# Side-chain swaps in a minibinder against endoribonuclease YbeY

Target, YbeY from Candidatus Moranbacteria: MQVIVEHIEETATPFSAAFLQDVAERTLSRVQGLFPEEARTCELSAIAVSEEKIRELNGEYRGKDAVTDILSFAEYADAEALKESAESQIVLGELFYCPSFILMAAQEDGISQEHEMAYIFSHGILHLLGYDHTDEMFALQDSVTEEVVRDSLEKKKTV

Starting minibinder, 65 residues: QVLPNAREIPGERLFDELLAIIAAADLSEARRERLLRRTRRRLAAGESLYVYNDRDSPEFNAHRQ

Predicted complex (target, then binder):
């Protein structure tokens, strides 16, 4: 199954389309069993937005007047709906993310921006698949995050 | 352990927002046309979306520790 991340920059972002594609591929490769046998492509939109914009979306759809890191708008109600869809071209939904908030959160936690982004982006993708906050969900996103961070460090060593 | 469920919303307003974002974004003509067509189809179908709430979740905040 081919994974397609449609990256839209409503605001400037330091996170490349290639980086987000890589995180999505690592996430979805761990959970291919959630997809119907007919599935050929899996697509999602990743939309970089300002603090003002994500605050507006958070207020509108979650009733919270606050900036946040990411908002997940899933096409499927749960994993069962996804599995039973019988679609060859899967559209998972949209992830709106706020680069400036993510950069600030990474700095506050003393981790790299790639670490923070891999953590929250994989988390958002798992929500689009119907995961809720379970030990399994956290183990999956921790595994993706560790792999991304490790491979980023190895690339720096081989140059 | 009972986990928060996604909140079901009508997709209509978000799809209208997406149409505006796609129209204004720096995209190739081919990508813009494809994304607009897909979004218009979803809007016309009257699809719902399911919104997840992370930062209010005690489980999410505890795990980040």

The binder's second strand pairs with the target strand at Ser72 and Ala74. Its first helix lies against target Tyr61 and Phe73, its second faces a run of glutamates, and its third lies along target Tyr119. A binder loop crosses target His123, His127 and His133.

All structures and binding effects here, however plausible, are computed rather than measured. Each design starts from the best design so far and is compared with it.

## Asn5Ser and Leu14Tyr

If Asn5Ser and Leu14Tyr are engineered into this binder, the target is predicted to find it a tighter partner. In the first helix, Tyr14 keeps leucine's packing against target Tyr61, Phe73 and Phe96 and adds a hydrogen bond to Glu94. Loop residue Ser5 hydrogen-bonds to target Asp132, which asparagine only grazes. Either swap could be responsible, and both are carried forward.

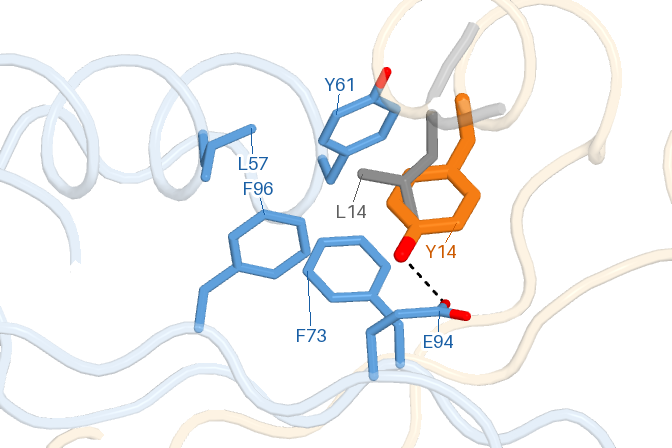
Leu14Tyr, with the old side chain gray, the new one orange, and target residues including Tyr61, Phe73, Glu94 and Phe96 blue. In every panel, a dashed line is a polar contact in that particular model; only those that persist from model to model count as bonds in the text.

## Leu18Tyr and Arg42Lys

The computed outcome of Leu18Tyr with Arg42Lys is a large loss of binding. Tyr18, in the first helix, still touches target Glu94 and also reaches Ser45 and Ile47. Lys42, in the second, keeps the salt bridges to target Glu75 and Glu94 but leaves Val91. The contacts do not explain so large a loss, and both swaps are dropped.

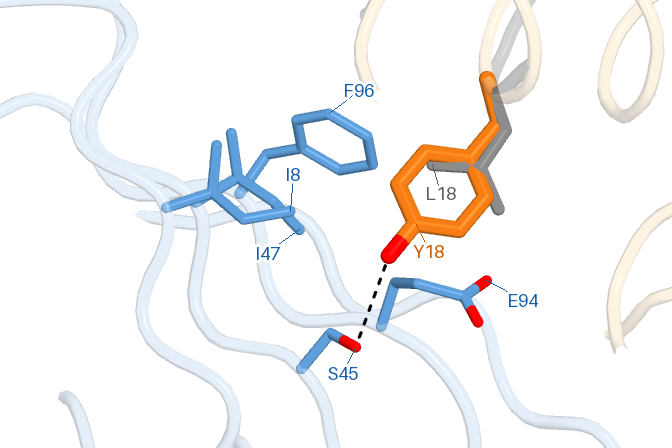
Leu18Tyr beside target Ser45, Ile47 and Glu94.

## Leu49Tyr

The Leu49Tyr variant is expected to bind the target far worse. On the second strand, tyrosine keeps leucine's contact with target Phe73, adds Ala74 and hydrogen-bonds to Glu94. Elsewhere, binder Arg38 loses its hydrogen bond to target Ser45, and binder Asp56 its salt bridge to target Arg62. The larger ring may shift how the binder sits, and Leu49 stays.

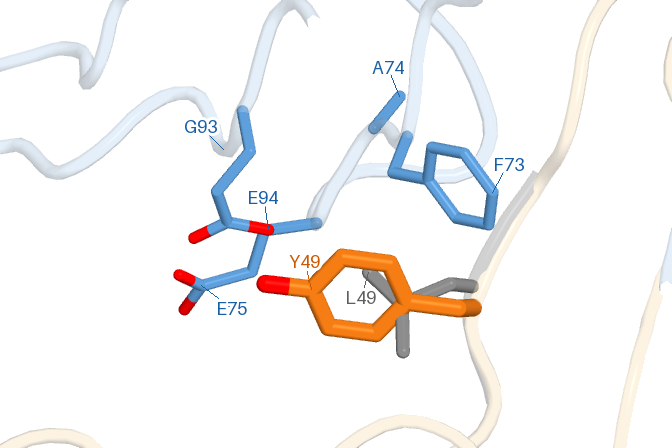
Leu49Tyr beside target Phe73, Ala74 and Glu94.

## Tyr52Leu

By the model's reckoning, the Tyr52Leu variant is a weaker binder than the best design so far. Leucine preserves the strand pairing with target Ser72 and the contact with His127, although binder Ser5 and Asn53 each lose a hydrogen bond. A flat ring may cover the histidine better than a branched chain can. Tyr52 is retained.

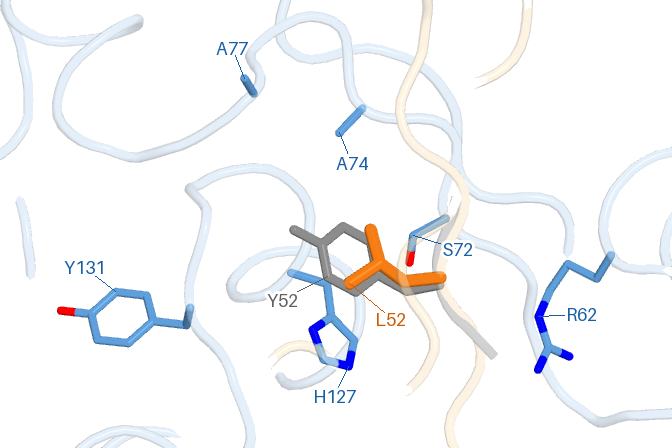
Tyr52Leu beside target Ser72 and His127.

## Ile22Met and Glu59Arg

Predicted affinity after Ile22Met and Glu59Arg stands about level with that of the best design so far. Met22, in the first helix, rests on target Ile8, which isoleucine scarcely reaches. Arg59, in the third, keeps target Phe138, adds His133 and Thr134, and forms a salt bridge with Asp135. The extra contacts bring no evident benefit, and neither swap is kept.

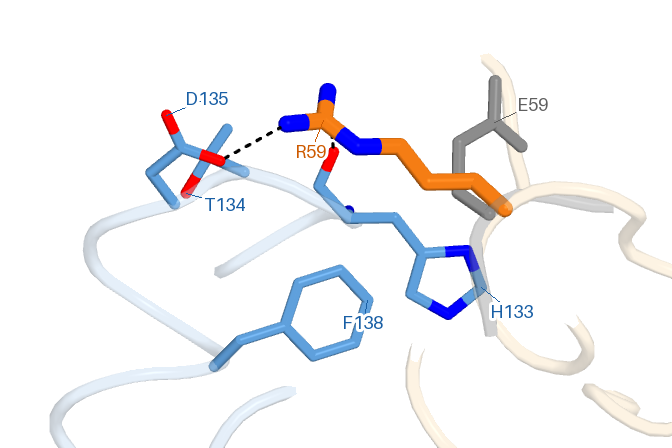
Glu59Arg beside target His133, Thr134, Asp135 and Phe138.

## Arg38Gln and Phe60Tyr

With Arg38Gln and Phe60Tyr built in, the binder becomes a tighter predicted partner. In the second helix, Gln38 trades arginine's salt bridge with target Glu43 for a hydrogen bond, loses Ser45 and keeps Val91. In the third, Tyr60 lies against target Tyr119 and His123 as phenylalanine does, while binder Asp54 and Glu59 gain packing against target His133. The contacts single out neither swap, and both go forward.

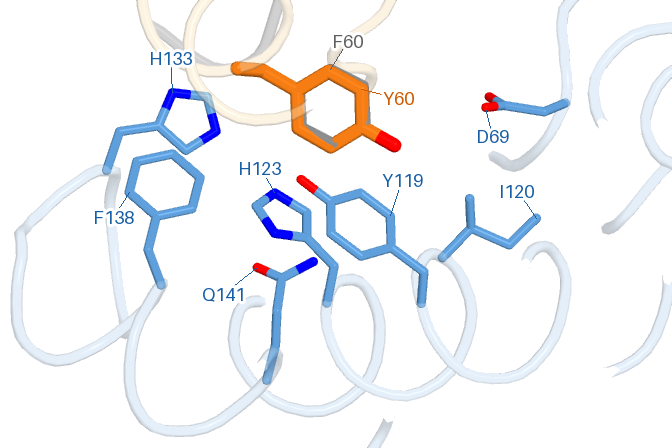
Phe60Tyr beside target Tyr119, His123 and His133.

## Ile21Trp and Tyr52Gln

The modelled outcome of Ile21Trp with Tyr52Gln is a steep loss of binding. In the first helix, Trp21 exchanges isoleucine's contact with target Phe96 for Ile8, Glu10 and Ile47. Gln52 maintains the strand pairing and hydrogen-bonds to target His127. Losing the ring at position 52 is a plausible cost, as with leucine, but tryptophan may contribute. Both are discarded.

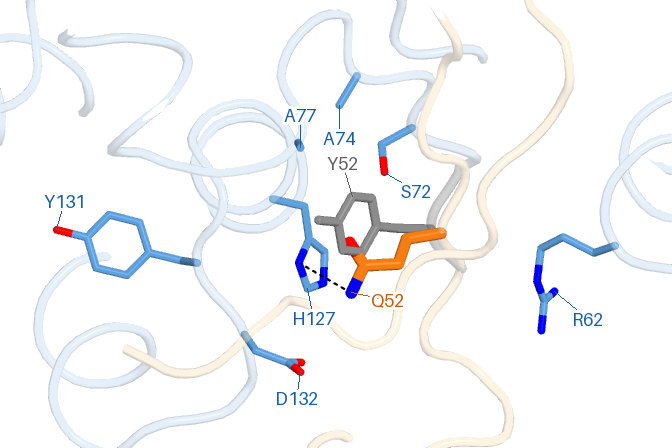
Tyr52Gln beside target Ser72 and His127.

## Asn53Phe and Arg64Lys

The variant with Asn53Phe and Arg64Lys is expected to bind about equally well. Loop residue Phe53 replaces hydrogen bonds to target Thr68 and Ile70 with broader packing that takes in Asn58, Arg62 and Lys64. In the third helix, Lys64 preserves the salt bridges to target Asp109 and Glu116, suggesting that either positive side chain serves. Neither is adopted.

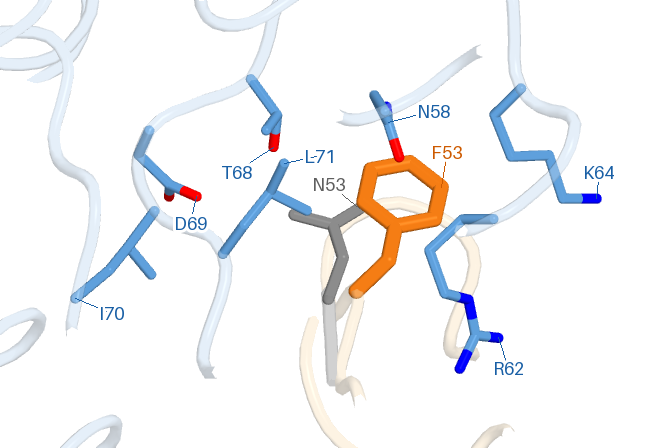
Asn53Phe beside target Asn58, Arg62, Lys64, Thr68 and Leu71.

## Arg42Asn

The model rates Arg42Asn a weaker binder than the best design so far. Arginine pairs with target Glu75 and Glu94 and leans on Val91, whereas asparagine only hydrogen-bonds to Glu75. The short, neutral side chain probably lacks the reach and charge for this acidic patch. Arg42 remains.

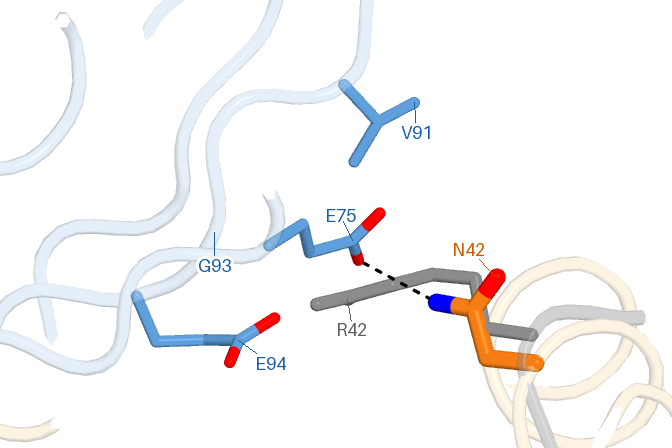
Arg42Asn beside target Glu75, Val91 and Glu94.

## Arg34Leu and Tyr50Phe

Computed affinity after Arg34Leu and Tyr50Phe is roughly level with that of the best design so far. Leu34, in the second helix, gives up the salt bridges to target Glu6 and Glu43. Phe50, on the second strand, retains tyrosine's contacts with target Ala74, Tyr76 and Ala77. Unless the effects cancel, both those bridges and the hydroxyl seem dispensable. The pair is set aside.

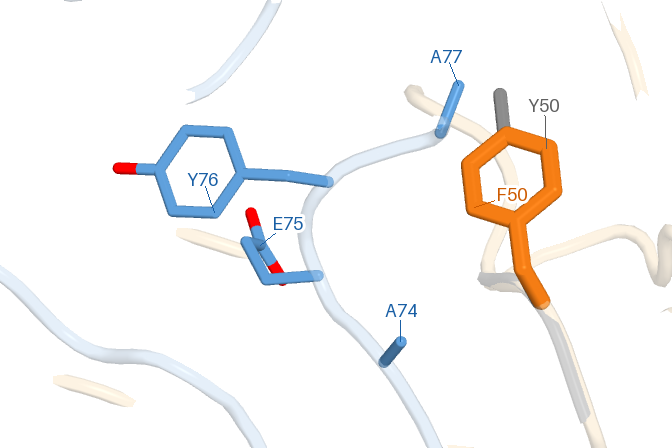
Tyr50Phe beside target Ala74, Tyr76 and Ala77.

## Val51Gln and Glu59Val

If Val51Gln and Glu59Val are introduced, the target is predicted to find the binder a much looser partner. Strand residue Gln51 still touches target Arg62 and Phe73, but binder positions 5, 7 and 51 all lose hydrogen bonds to Arg62. Val59 keeps target His133 and adds Phe138. The disturbance around Arg62 seems the likelier cause, though it is not isolated. Neither swap survives.

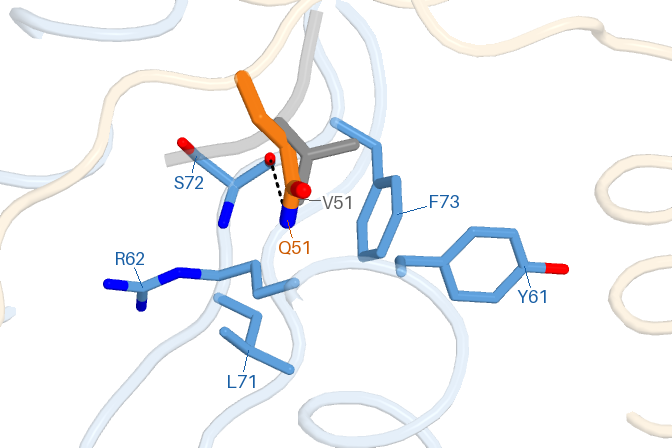
Val51Gln beside target Tyr61, Arg62 and Phe73.

## Ile9Tyr and Leu18Trp

The predicted outcome of Ile9Tyr with Leu18Trp is a loss of binding. On the first strand, Tyr9 keeps target Tyr61 but loses Phe73. Trp18 hydrogen-bonds to target Glu94, leucine's sole partner, and spreads over Ile8, Ser45, Ile47 and Phe96. Bulk at position 18 or the lost Phe73 contact could be the cost, and both swaps are dropped.

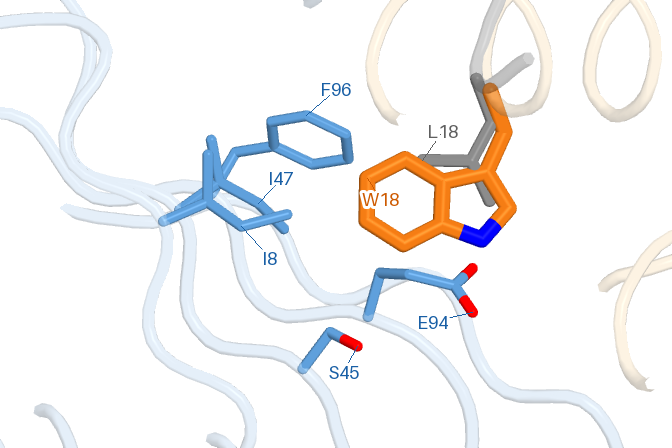
Leu18Trp beside target Ile8, Ile47, Glu94 and Phe96.

## Asp54Pro

The Asp54Pro variant is expected to bind the target better. Aspartate in this loop hydrogen-bonds to target His123, His127 and His133, while proline instead nestles against Ile70 and His123. Binder Asp56 also regains its salt bridge to target Arg62. Proline may stiffen the loop and avoid the cost of partly burying a charge. It is carried forward.

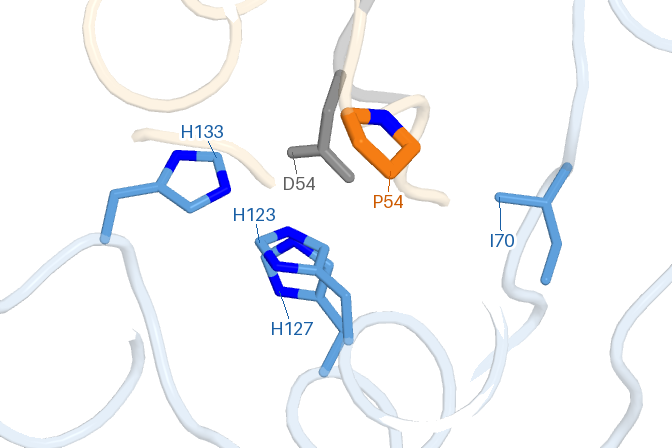
Asp54Pro beside target Ile70, His123, His127 and His133.

## Arg64Pro

By the model's reckoning, Arg64Pro is a weaker binder than the best design so far. Proline forfeits the salt bridges to target Asp109 and Glu116 and only brushes Tyr119. The missing charge is a likely cause, and proline may also distort the end of the helix. Arg64 stays.

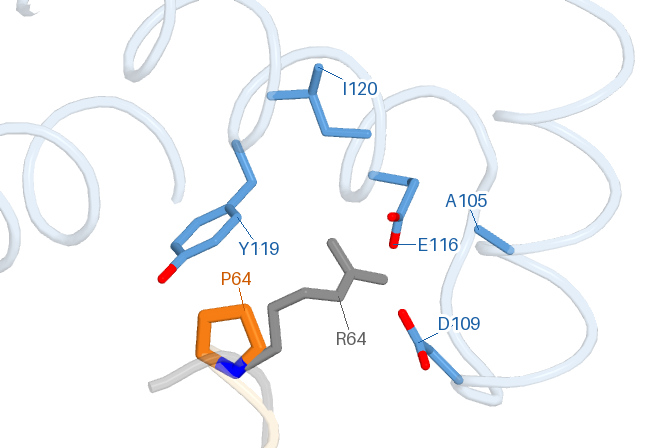
Arg64Pro beside target Asp109, Glu116 and Tyr119.

## Arg34Lys

Modelled affinity after Arg34Lys stands about level with that of the best design so far. Lysine reproduces arginine's salt bridges to target Glu6 and Glu43, at a position that already looks tolerant. The swap is not kept.

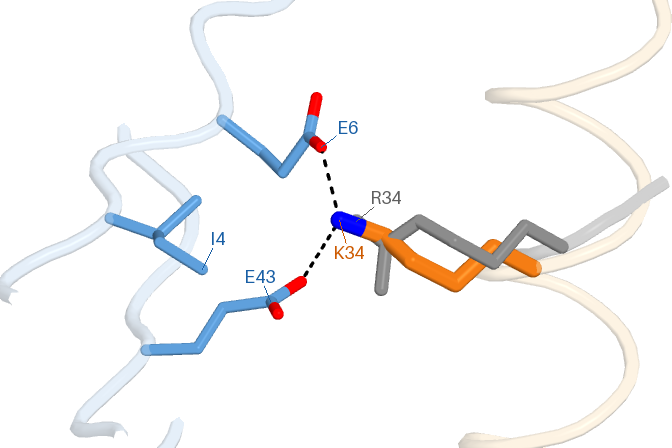
Arg34Lys beside target Glu6 and Glu43.

## Leu49Ile and Val51Arg

With Leu49Ile and Val51Arg built in, the binder becomes a far looser predicted partner. Ile49 keeps target Phe73 and adds Ala74. Arg51 hydrogen-bonds to the backbone of target Tyr61 but brings a positive charge close to Arg62, and binder Ser5 loses its bond to that arginine. As with glutamine, a long polar chain may crowd valine's place, here with repulsion added. Both swaps are discarded.

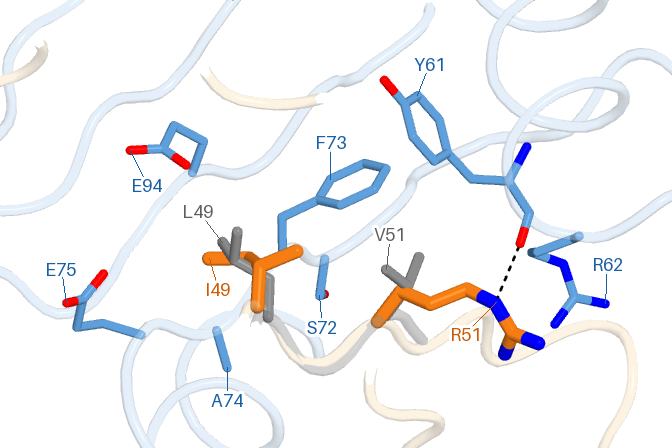
Val51Arg and Leu49Ile beside target Tyr61, Arg62, Phe73 and Ala74.

## Tyr50Phe and Asp56Phe

The computed outcome of Tyr50Phe with Asp56Phe is a loss of binding. Phe50 again preserves tyrosine's contacts. Loop residue Phe56 abandons the salt bridges to target Arg62 and Lys64 and finds little to replace them. Since Tyr50Phe also appears in a neutral pair, the lost aspartate is the likelier cause. Neither goes forward.

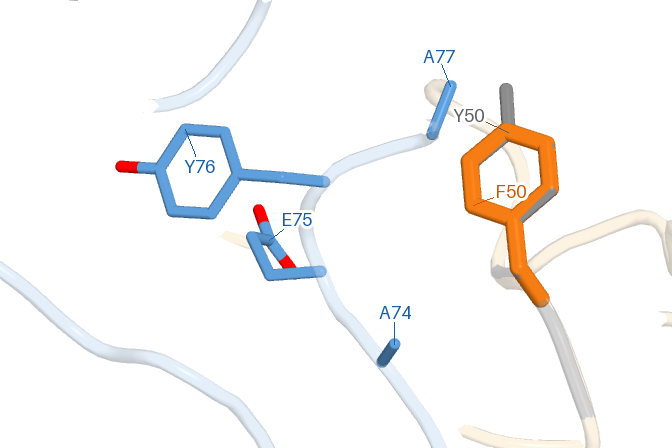
Tyr50Phe beside target Ala74, Glu75, Tyr76 and Ala77.

## Arg34Asn and Arg64Gln

Predicted affinity after Arg34Asn and Arg64Gln stands below that of the best design so far. Asn34 loses the salt bridges to target Glu6 and Glu43. Gln64 keeps target Tyr119 but loses Asp109 and Glu116. The earlier swaps at these positions point to the charge at 64 as the greater loss. Both arginines stay.

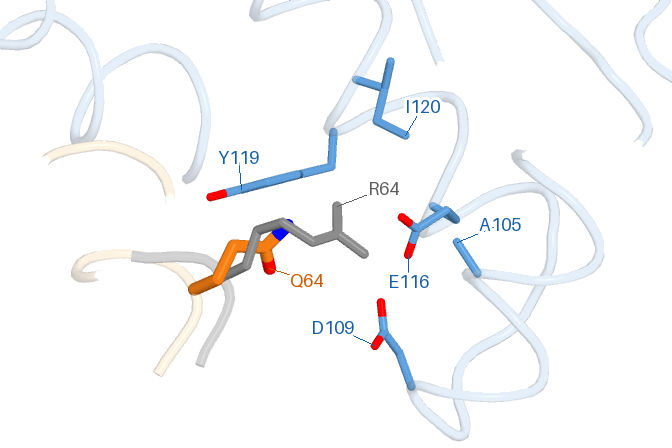
Arg64Gln beside target Asp109, Glu116 and Tyr119.

## The resulting design

The overall best carries Asn5Ser, Leu14Tyr, Arg38Gln, Asp54Pro and Phe60Tyr. It is predicted to bind far better than the start, with a confidently modelled interface.

Final sequence: QVLPSAREIPGERYFDELLAIIAAADLSEARRERLLRQTRRRLAAGESLYVYNPRDSPEYNAHRQ

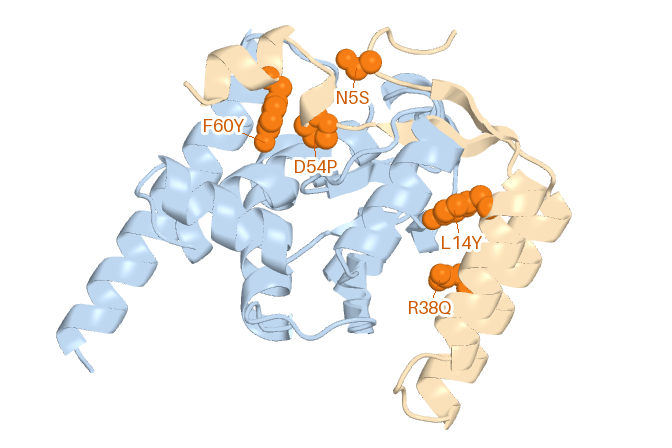
The final complex, with the target pale blue, the binder pale orange and the side chains that differ from the start as orange spheres.

## What this target wants from a binder

The predictions favor a binder strand paired with target Ser72 and Ala74, carrying leucine at 49, an aromatic ring at 50, compact valine at 51 and tyrosine at 52. In the following loop they prefer proline to aspartate at 54, beside the target's histidines. Binder Tyr14, which suits an aromatic patch edged by glutamate, is favored together with Ser5, as is Gln38 with Tyr60.

Charge appears to matter selectively. The predictions favor Arg42 facing target Glu75 and Glu94, Asp56 facing target Arg62 and Lys64, and arginine or lysine at 64 facing target Asp109 and Glu116. Binder position 34 seems forgiving.

They argue against tyrosine at binder position 49 and against removing the ring at 52. On the evidence of paired swaps, long polar chains at 51 and large aromatics at 18 are also best avoided, even where they add contacts.